# Minibinder designs against a Clostridium nucleotidyltransferase domain-containing protein

The target was a nucleotidyltransferase domain-containing protein from Clostridium, possibly a single domain of it.

Target sequence: MFESFENVYLFGSIINEKRTPNDIDLLLIYKDFSSRLLIDLDKISTIFDQLYGFSFDLTVLSEHEEEESSFIIRLNSNYLKLK

Starting design: QSLYEEAREMLEEMYEDFQEEYGDDTAEAEEYYEEMLEILEEIAEEEEEKEFNFSDEQKKIIFGILKILLKIFLDEALDELAKKNQ

All structures and binding effects here were predicted by computation, and none was measured.

## 1. F52Q + I65V

F52Q + I65V reduced predicted binding relative to the starting design. The binder's loop residue Phe52 had rested against target Ile15, Asn78 and Leu80, with a backbone hydrogen bond to Lys18; glutamine made no lasting contact. In helix 3, the shorter Val65 kept target Phe48 and reached Phe56 but lost Leu10 and Leu82. Both mutations removed hydrophobic surface, so either could account for the decline.

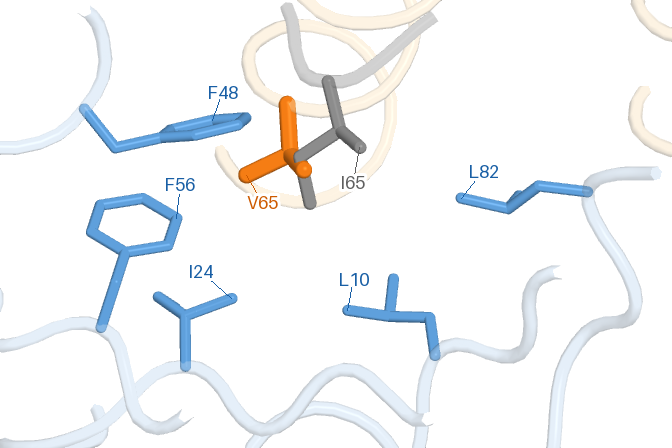
I65V, with the old side chain in gray, the new one in orange, and target Leu10, Ile24, Phe48, Phe56 and Leu82 in blue. The close-ups each come from a single predicted structure, whose polar contacts are dashed; only those that persist from model to model count as bonds in the text.

## 2. Y32L + N53L

The calculation strongly disfavored Y32L + N53L. In binder helix 2, Leu32 touched target Phe2 where tyrosine had touched Met1. Leu53 kept the loop's backbone hydrogen bond to target Lys18, although neighboring Phe52 lost its own. These modest changes do not readily explain so large a drop, though leucine may have suited the loop's shape less well than asparagine.

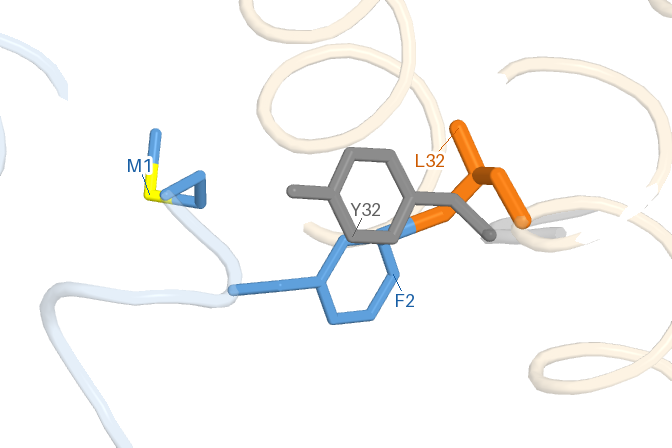
Y32L beside target Met1 and Phe2.

## 3. E46K + F73S

With E46K + F73S, predicted binding was essentially unchanged, and the starting design was retained. In helix 2, Lys46 only grazed target Leu80, on which glutamate had leaned. In helix 3, Ser73 gave up the ring's contacts with target Phe2 and Lys83 but hydrogen-bonded to the Met1 backbone. Binder Ile72 picked up Phe2, perhaps compensating. Binder Lys50 also lost its hydrogen bonds to the target backbone, with no evident net cost.

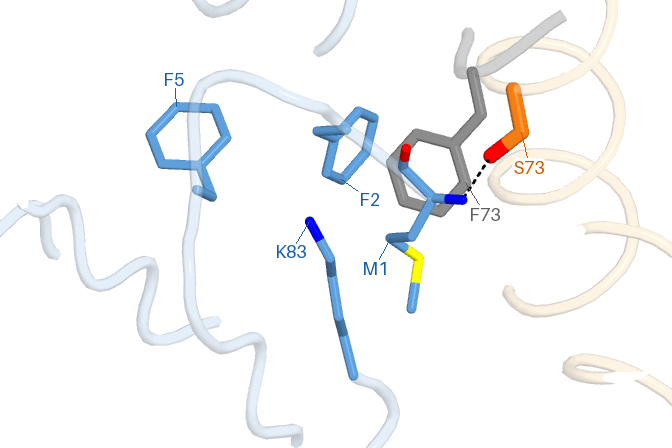
F73S with target Met1, Phe2, Phe5 and Lys83.

## 4. L66Q + E80Y

L66Q + E80Y, both in helix 3, was expected to hurt binding. Gln66 replaced a hydrophobic contact with target Leu82 by a hydrogen bond to its backbone, and Tyr80 reached target Met1 where glutamate had no stable partner. Meanwhile, binder Ile39 lost target Leu82, and binder Phe52 lost Leu80 and its bond to Lys18. A polar amide among hydrophobic side chains may have cost more than its hydrogen bond returned.

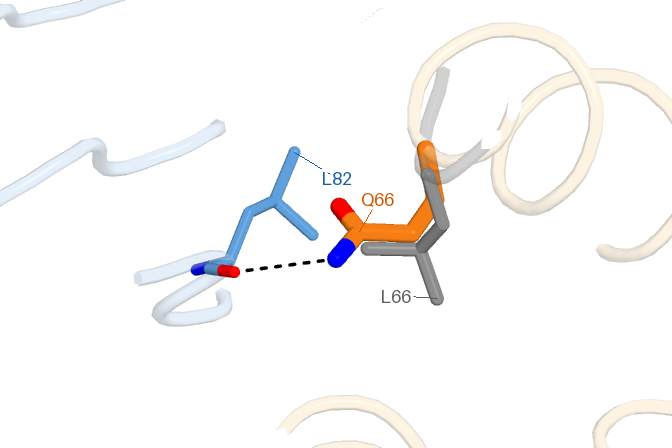
L66Q next to target Leu82.

## 5. K50G + G64N

Predicted binding fell with K50G + G64N. Lys50, in helix 2, had hydrogen-bonded to the backbone of target Ser77 and Tyr79, which glycine could not reach. In helix 3, Gly64 had brushed target Tyr52, and asparagine found no partner. Binder Ile43 and Glu46 also lost target Leu82 and Leu80, respectively. Since design 3 tolerated losing the lysine's bonds, helix loosening by glycine or a poor fit of Asn64 seemed likelier causes.

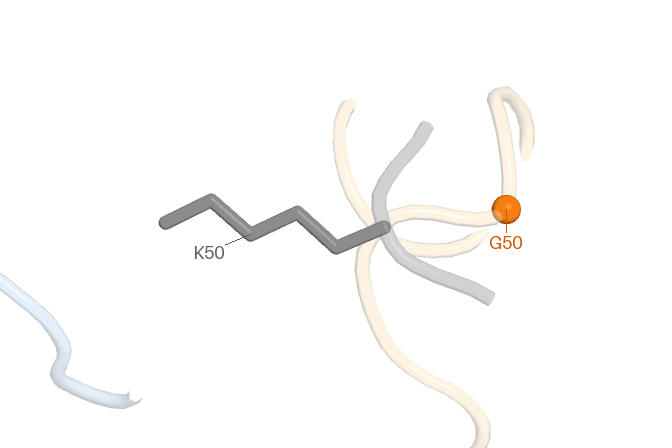
K50G, with the old binder laid onto the new pose and no target residue close enough to draw.

## 6. E28I + N53W

E28I + N53W was disfavored by the calculation. In helix 2, Ile28 lost glutamate's contact with target Met1 and only skimmed Phe2. Trp53 preserved the backbone bond to target Lys18, but its large ring found nothing to lie against. Binder Ile43, Glu46 and Lys50 lost contacts along the target's C-terminal stretch. Both mutations may have left hydrophobic surface exposed without benefit.

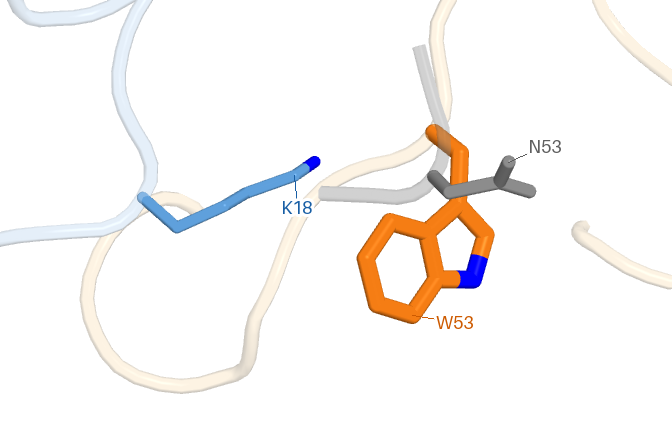
N53W near target Lys18.

## 7. E28D + L66V

E28D + L66V improved predicted binding and became the best design so far. Both side chains got shorter: Asp28 scarcely reached target Met1, and Val66 no longer held target Leu82. Binder Glu31 picked up Met1, but Glu35 came near the like-charged target Glu3, and binder Phe52 lost Leu80. The contacts do not explain the gain. Unlike glutamine, valine kept position 66 nonpolar, which may have mattered more than touching Leu82.

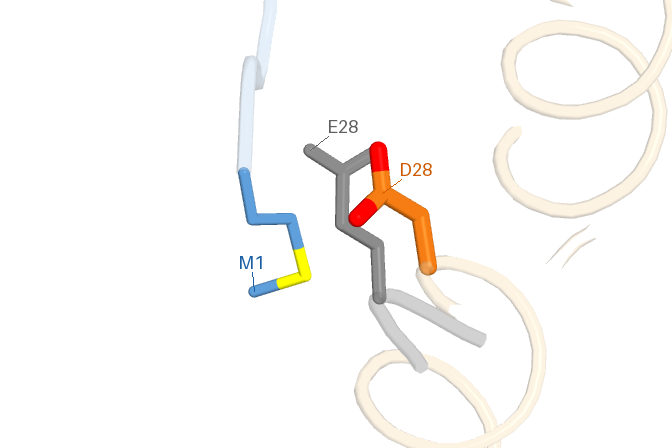
E28D beside target Met1.

## 8. F54L + I68T

Against the new best design so far, F54L + I68T sharply reduced predicted binding. The binder's loop residue Phe54 had covered target Ile15 and Leu80, which leucine only brushed. In helix 3, Ile68 had sat against target Ile44, Ile47 and Phe48; threonine kept Phe48 and hydrogen-bonded to Tyr52. Hydrophobic packing thinned at two separate sites, and the new bond apparently could not make up for it.

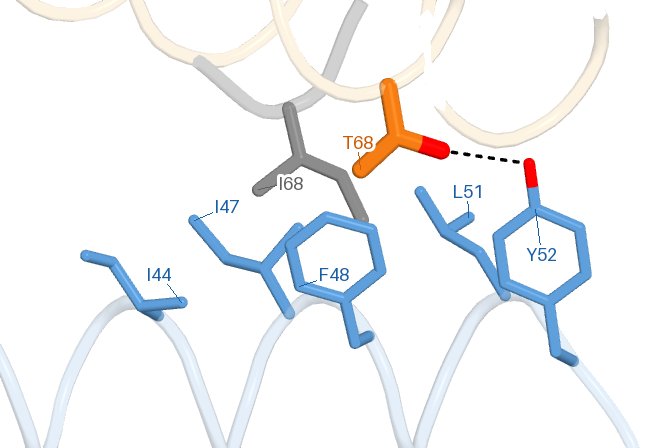
I68T among target Ile44, Ile47, Phe48, Leu51 and Tyr52.

## 9. M36Y + E80Q

The calculation favored M36Y + E80Q, which joined E28D + L66V in the best design so far. Neither original residue had a stable target contact. From helix 2, Tyr36 hydrogen-bonded to the backbone of target Leu82, while Gln80 in helix 3 settled against target Phe2. Binder Phe52 also regained Leu80. Tyrosine plausibly satisfied an exposed strand edge, and glutamine removed a negative charge near target Glu3, but their contributions could not be separated.

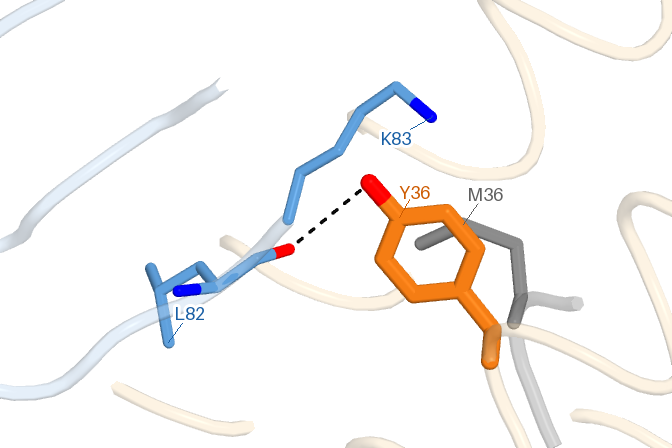
M36Y with target Leu82 and Lys83.

## 10. I39T + Q80E

I39T + Q80E was expected to hurt binding greatly. In helix 2, the smaller, more polar Thr39 nearly lost isoleucine's contact with target Leu82. Restoring Glu80 gave up target Phe2 and put a negative charge close to Glu3. Binder Asp28 and Tyr32 lost contacts with the target's N-terminus too. Both repulsion and poorer packing were plausible causes, though design 7 had accommodated Glu80.

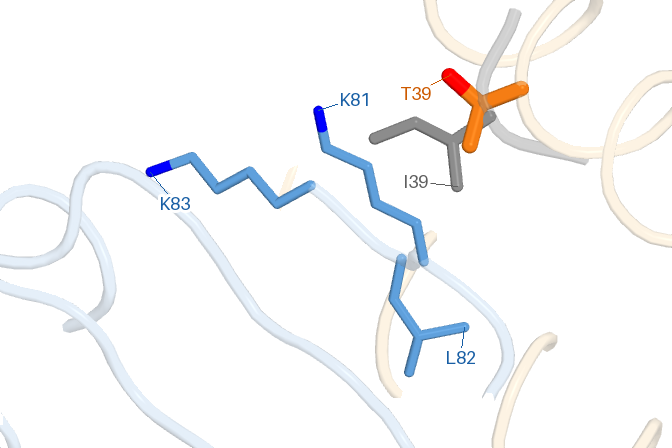
I39T alongside target Lys81, Leu82 and Lys83.

## 11. K59L + A77V

K59L + A77V left predicted binding about the same and was not carried forward. Neither helix 3 position engaged the target consistently before or after, and the other contacts held. Extra hydrophobicity apparently offered nothing where it had no partner.

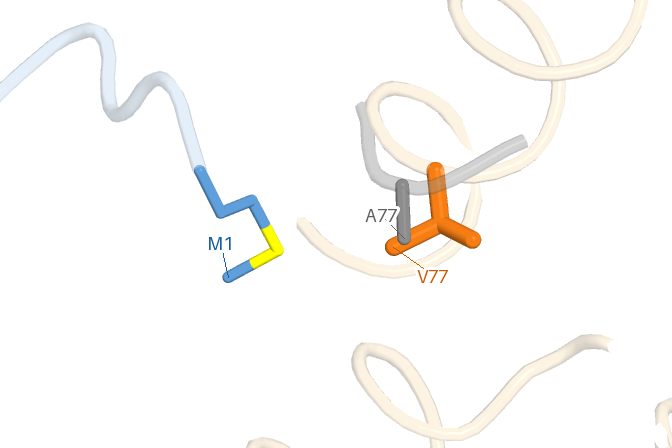
A77V with target Met1.

## 12. F73S + E76N

The calculation was largely indifferent to F73S + E76N, and the pair was not kept. Ser73 lost the ring's contacts with target Phe5 and Lys83. Further along helix 3, Glu76 had hydrogen-bonded to target Ser4 and lain against Arg36 and the like-charged Asp40; asparagine hydrogen-bonded to Arg36 instead. Relief of repulsion may have offset lost packing, or, as design 3 also suggested, Phe73 contributed little. Binder Tyr36 lost its bond to target Leu82, so that bond did not appear essential.

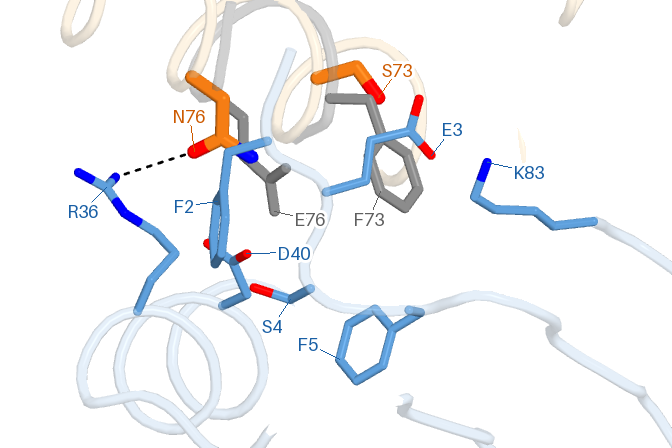
E76N and F73S with target Phe2, Glu3, Ser4, Phe5, Arg36, Asp40 and Lys83.

## 13. E46Y + F52Y

Predicted binding dropped steeply with E46Y + F52Y. Binder Tyr46 spread beyond target Leu80 to Ile15, Asn78 and Tyr79. Binder Tyr52 lost phenylalanine's hold on target Ile15 and Leu80 and its backbone bond to Lys18, now merely lying against that lysine. The binder shifted on the target and shed contacts with its N-terminus. The two rings may have competed for one patch, or the added hydroxyl at 52 may have fitted it poorly.

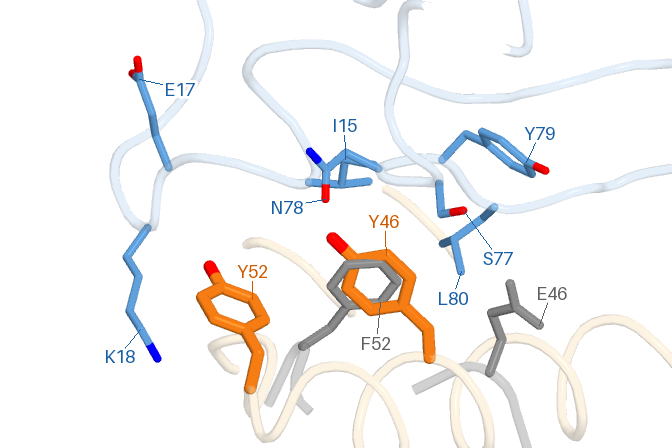
F52Y and E46Y with target Ile15, Glu17, Lys18, Ser77, Asn78, Tyr79 and Leu80.

## 14. N53D + I68T

N53D + I68T was heavily disfavored by the calculation. Asp53 kept the backbone bond to target Lys18 and added a salt bridge with it. Thr68 retained target Phe48 and Leu51 and again hydrogen-bonded to Tyr52, but lost Ile47. Binder Asp28 and Tyr32 also lost contacts at the target's N-terminus. A second large decline with threonine suggested that this site needed a hydrophobic side chain. However, every design replacing Asn53 had also declined, so aspartate could have contributed.

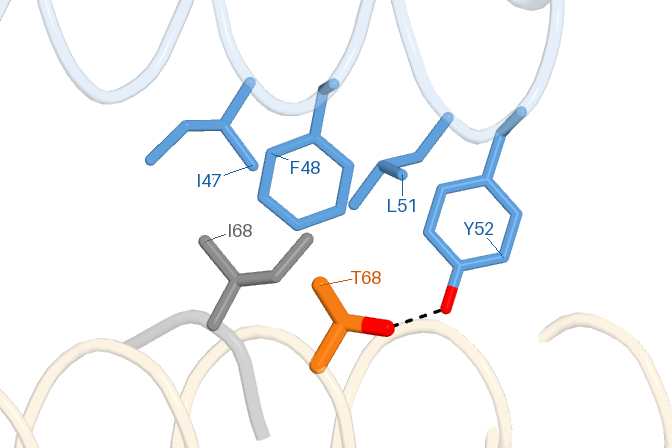
I68T against target Ile47, Phe48, Leu51 and Tyr52.

## 15. E30R + I61L

Predicted binding hardly moved with E30R + I61L, which was not adopted. Position 30 in helix 2 had no target partner with either charge. In helix 3, Leu61 kept isoleucine's contacts with target Ile14 and Phe54 and added Pro21, while binder Gln58 lost its packing against Ile14. The site seemed to accept either shape of aliphatic side chain.

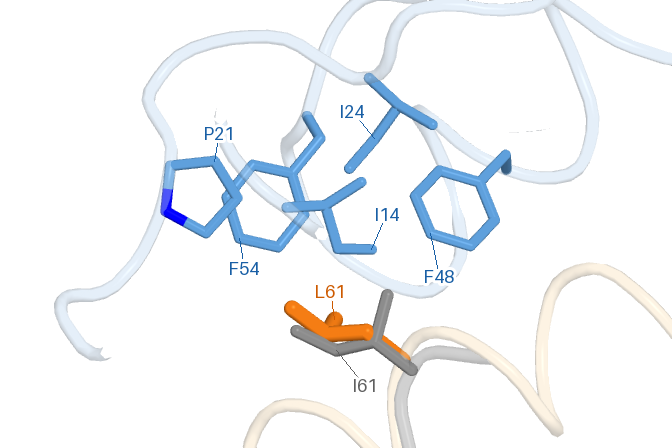
I61L among target Ile14, Pro21, Ile24, Phe48 and Phe54.

## 16. K50Y + D75S

K50Y + D75S reduced predicted binding by a large margin. Tyr50 replaced none of lysine's contacts with target Ser77 and Tyr79. In helix 3, Ser75 lost the salt bridge to target Lys43, although binder Asp79 took it up. The salt bridge between binder Glu35 and target Lys83 disappeared as well. Losing polar links at several sites may have added up, but neither mutation was tested alone.

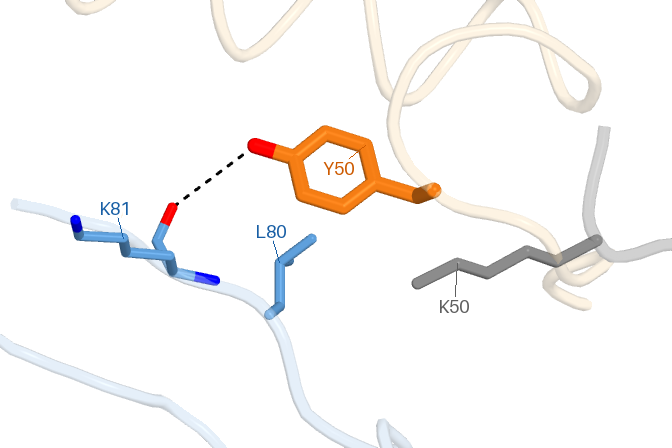
K50Y near target Leu80 and Lys81, with the old binder laid onto the new pose.

## 17. E46D + I68M

E46D + I68M was expected neither to help nor to hurt appreciably, and was not kept. The shorter Asp46 made only glancing contact with target Leu80. Met68 kept target Phe48 and exchanged Ile47 and Leu51 for Ile44 and Phe56. In contrast to threonine, methionine was long and nonpolar, which probably let it fill the same hydrophobic region in a different way.

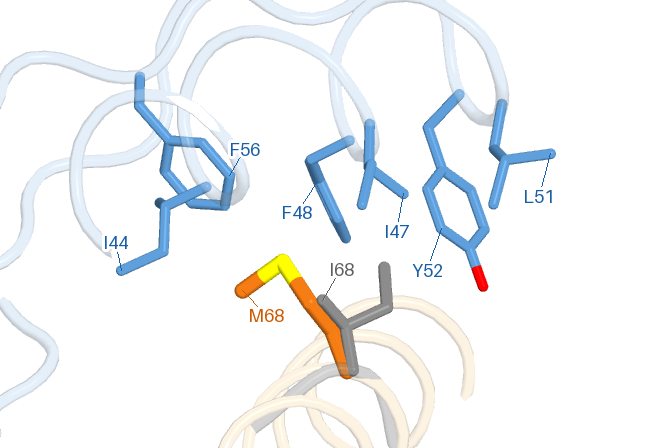
I68M among target Ile44, Ile47, Phe48, Leu51, Tyr52 and Phe56.

## The best design and what the predictions favored

Design 9 was the best overall, carrying E28D + M36Y + L66V + E80Q. Its predicted binding was improved over the start, and its interface was modelled with confidence.

Final design: QSLYEEAREMLEEMYEDFQEEYGDDTADAEEYYEEYLEILEEIAEEEEEKEFNFSDEQKKIIFGIVKILLKIFLDEALDQLAKKNQ

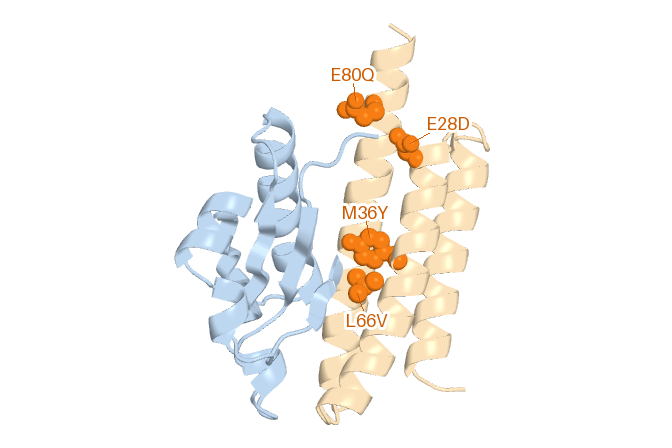
The whole final complex, with the target in pale blue, the binder in pale orange and the side chains that differ from the start as orange spheres.

Because mutations came in pairs, preferences at single positions remain inferences. Above all, the predictions favored continuous hydrophobic packing. Binder Ile39, Ile43, Ile62, Ile65 and Leu69 covered the target strand bearing Leu80 and Leu82. Binder Phe52 and Phe54 covered target Ile15 and Leu80, and phenylalanine fared best at both. Position 61 accepted isoleucine or leucine against target Ile14, and position 68 accepted isoleucine or methionine against target Phe48.

Around this core, the favored design had Tyr36 and Lys50 reaching target backbone, and Asn53 in the loop beside target Lys18. Binder Glu35, Asp75 and Asp79 paired with target Lys83, Lys43 and Arg36, respectively. It also had a short acidic residue at 28, a small nonpolar one at 66 and neutral glutamine at 80. Binder positions 30, 59, 73, 76 and 77 appeared tolerant of the replacements tried, as did 46 when it stayed charged.

The predictions argued against smaller or more polar side chains at binder positions 39, 52, 54, 65 and 68, tyrosine at 46, negative charge near target Glu3, and replacing Lys50 or Asn53. A new hydrogen bond or salt bridge did not rescue predicted binding in designs that gave up hydrophobic packing at the core.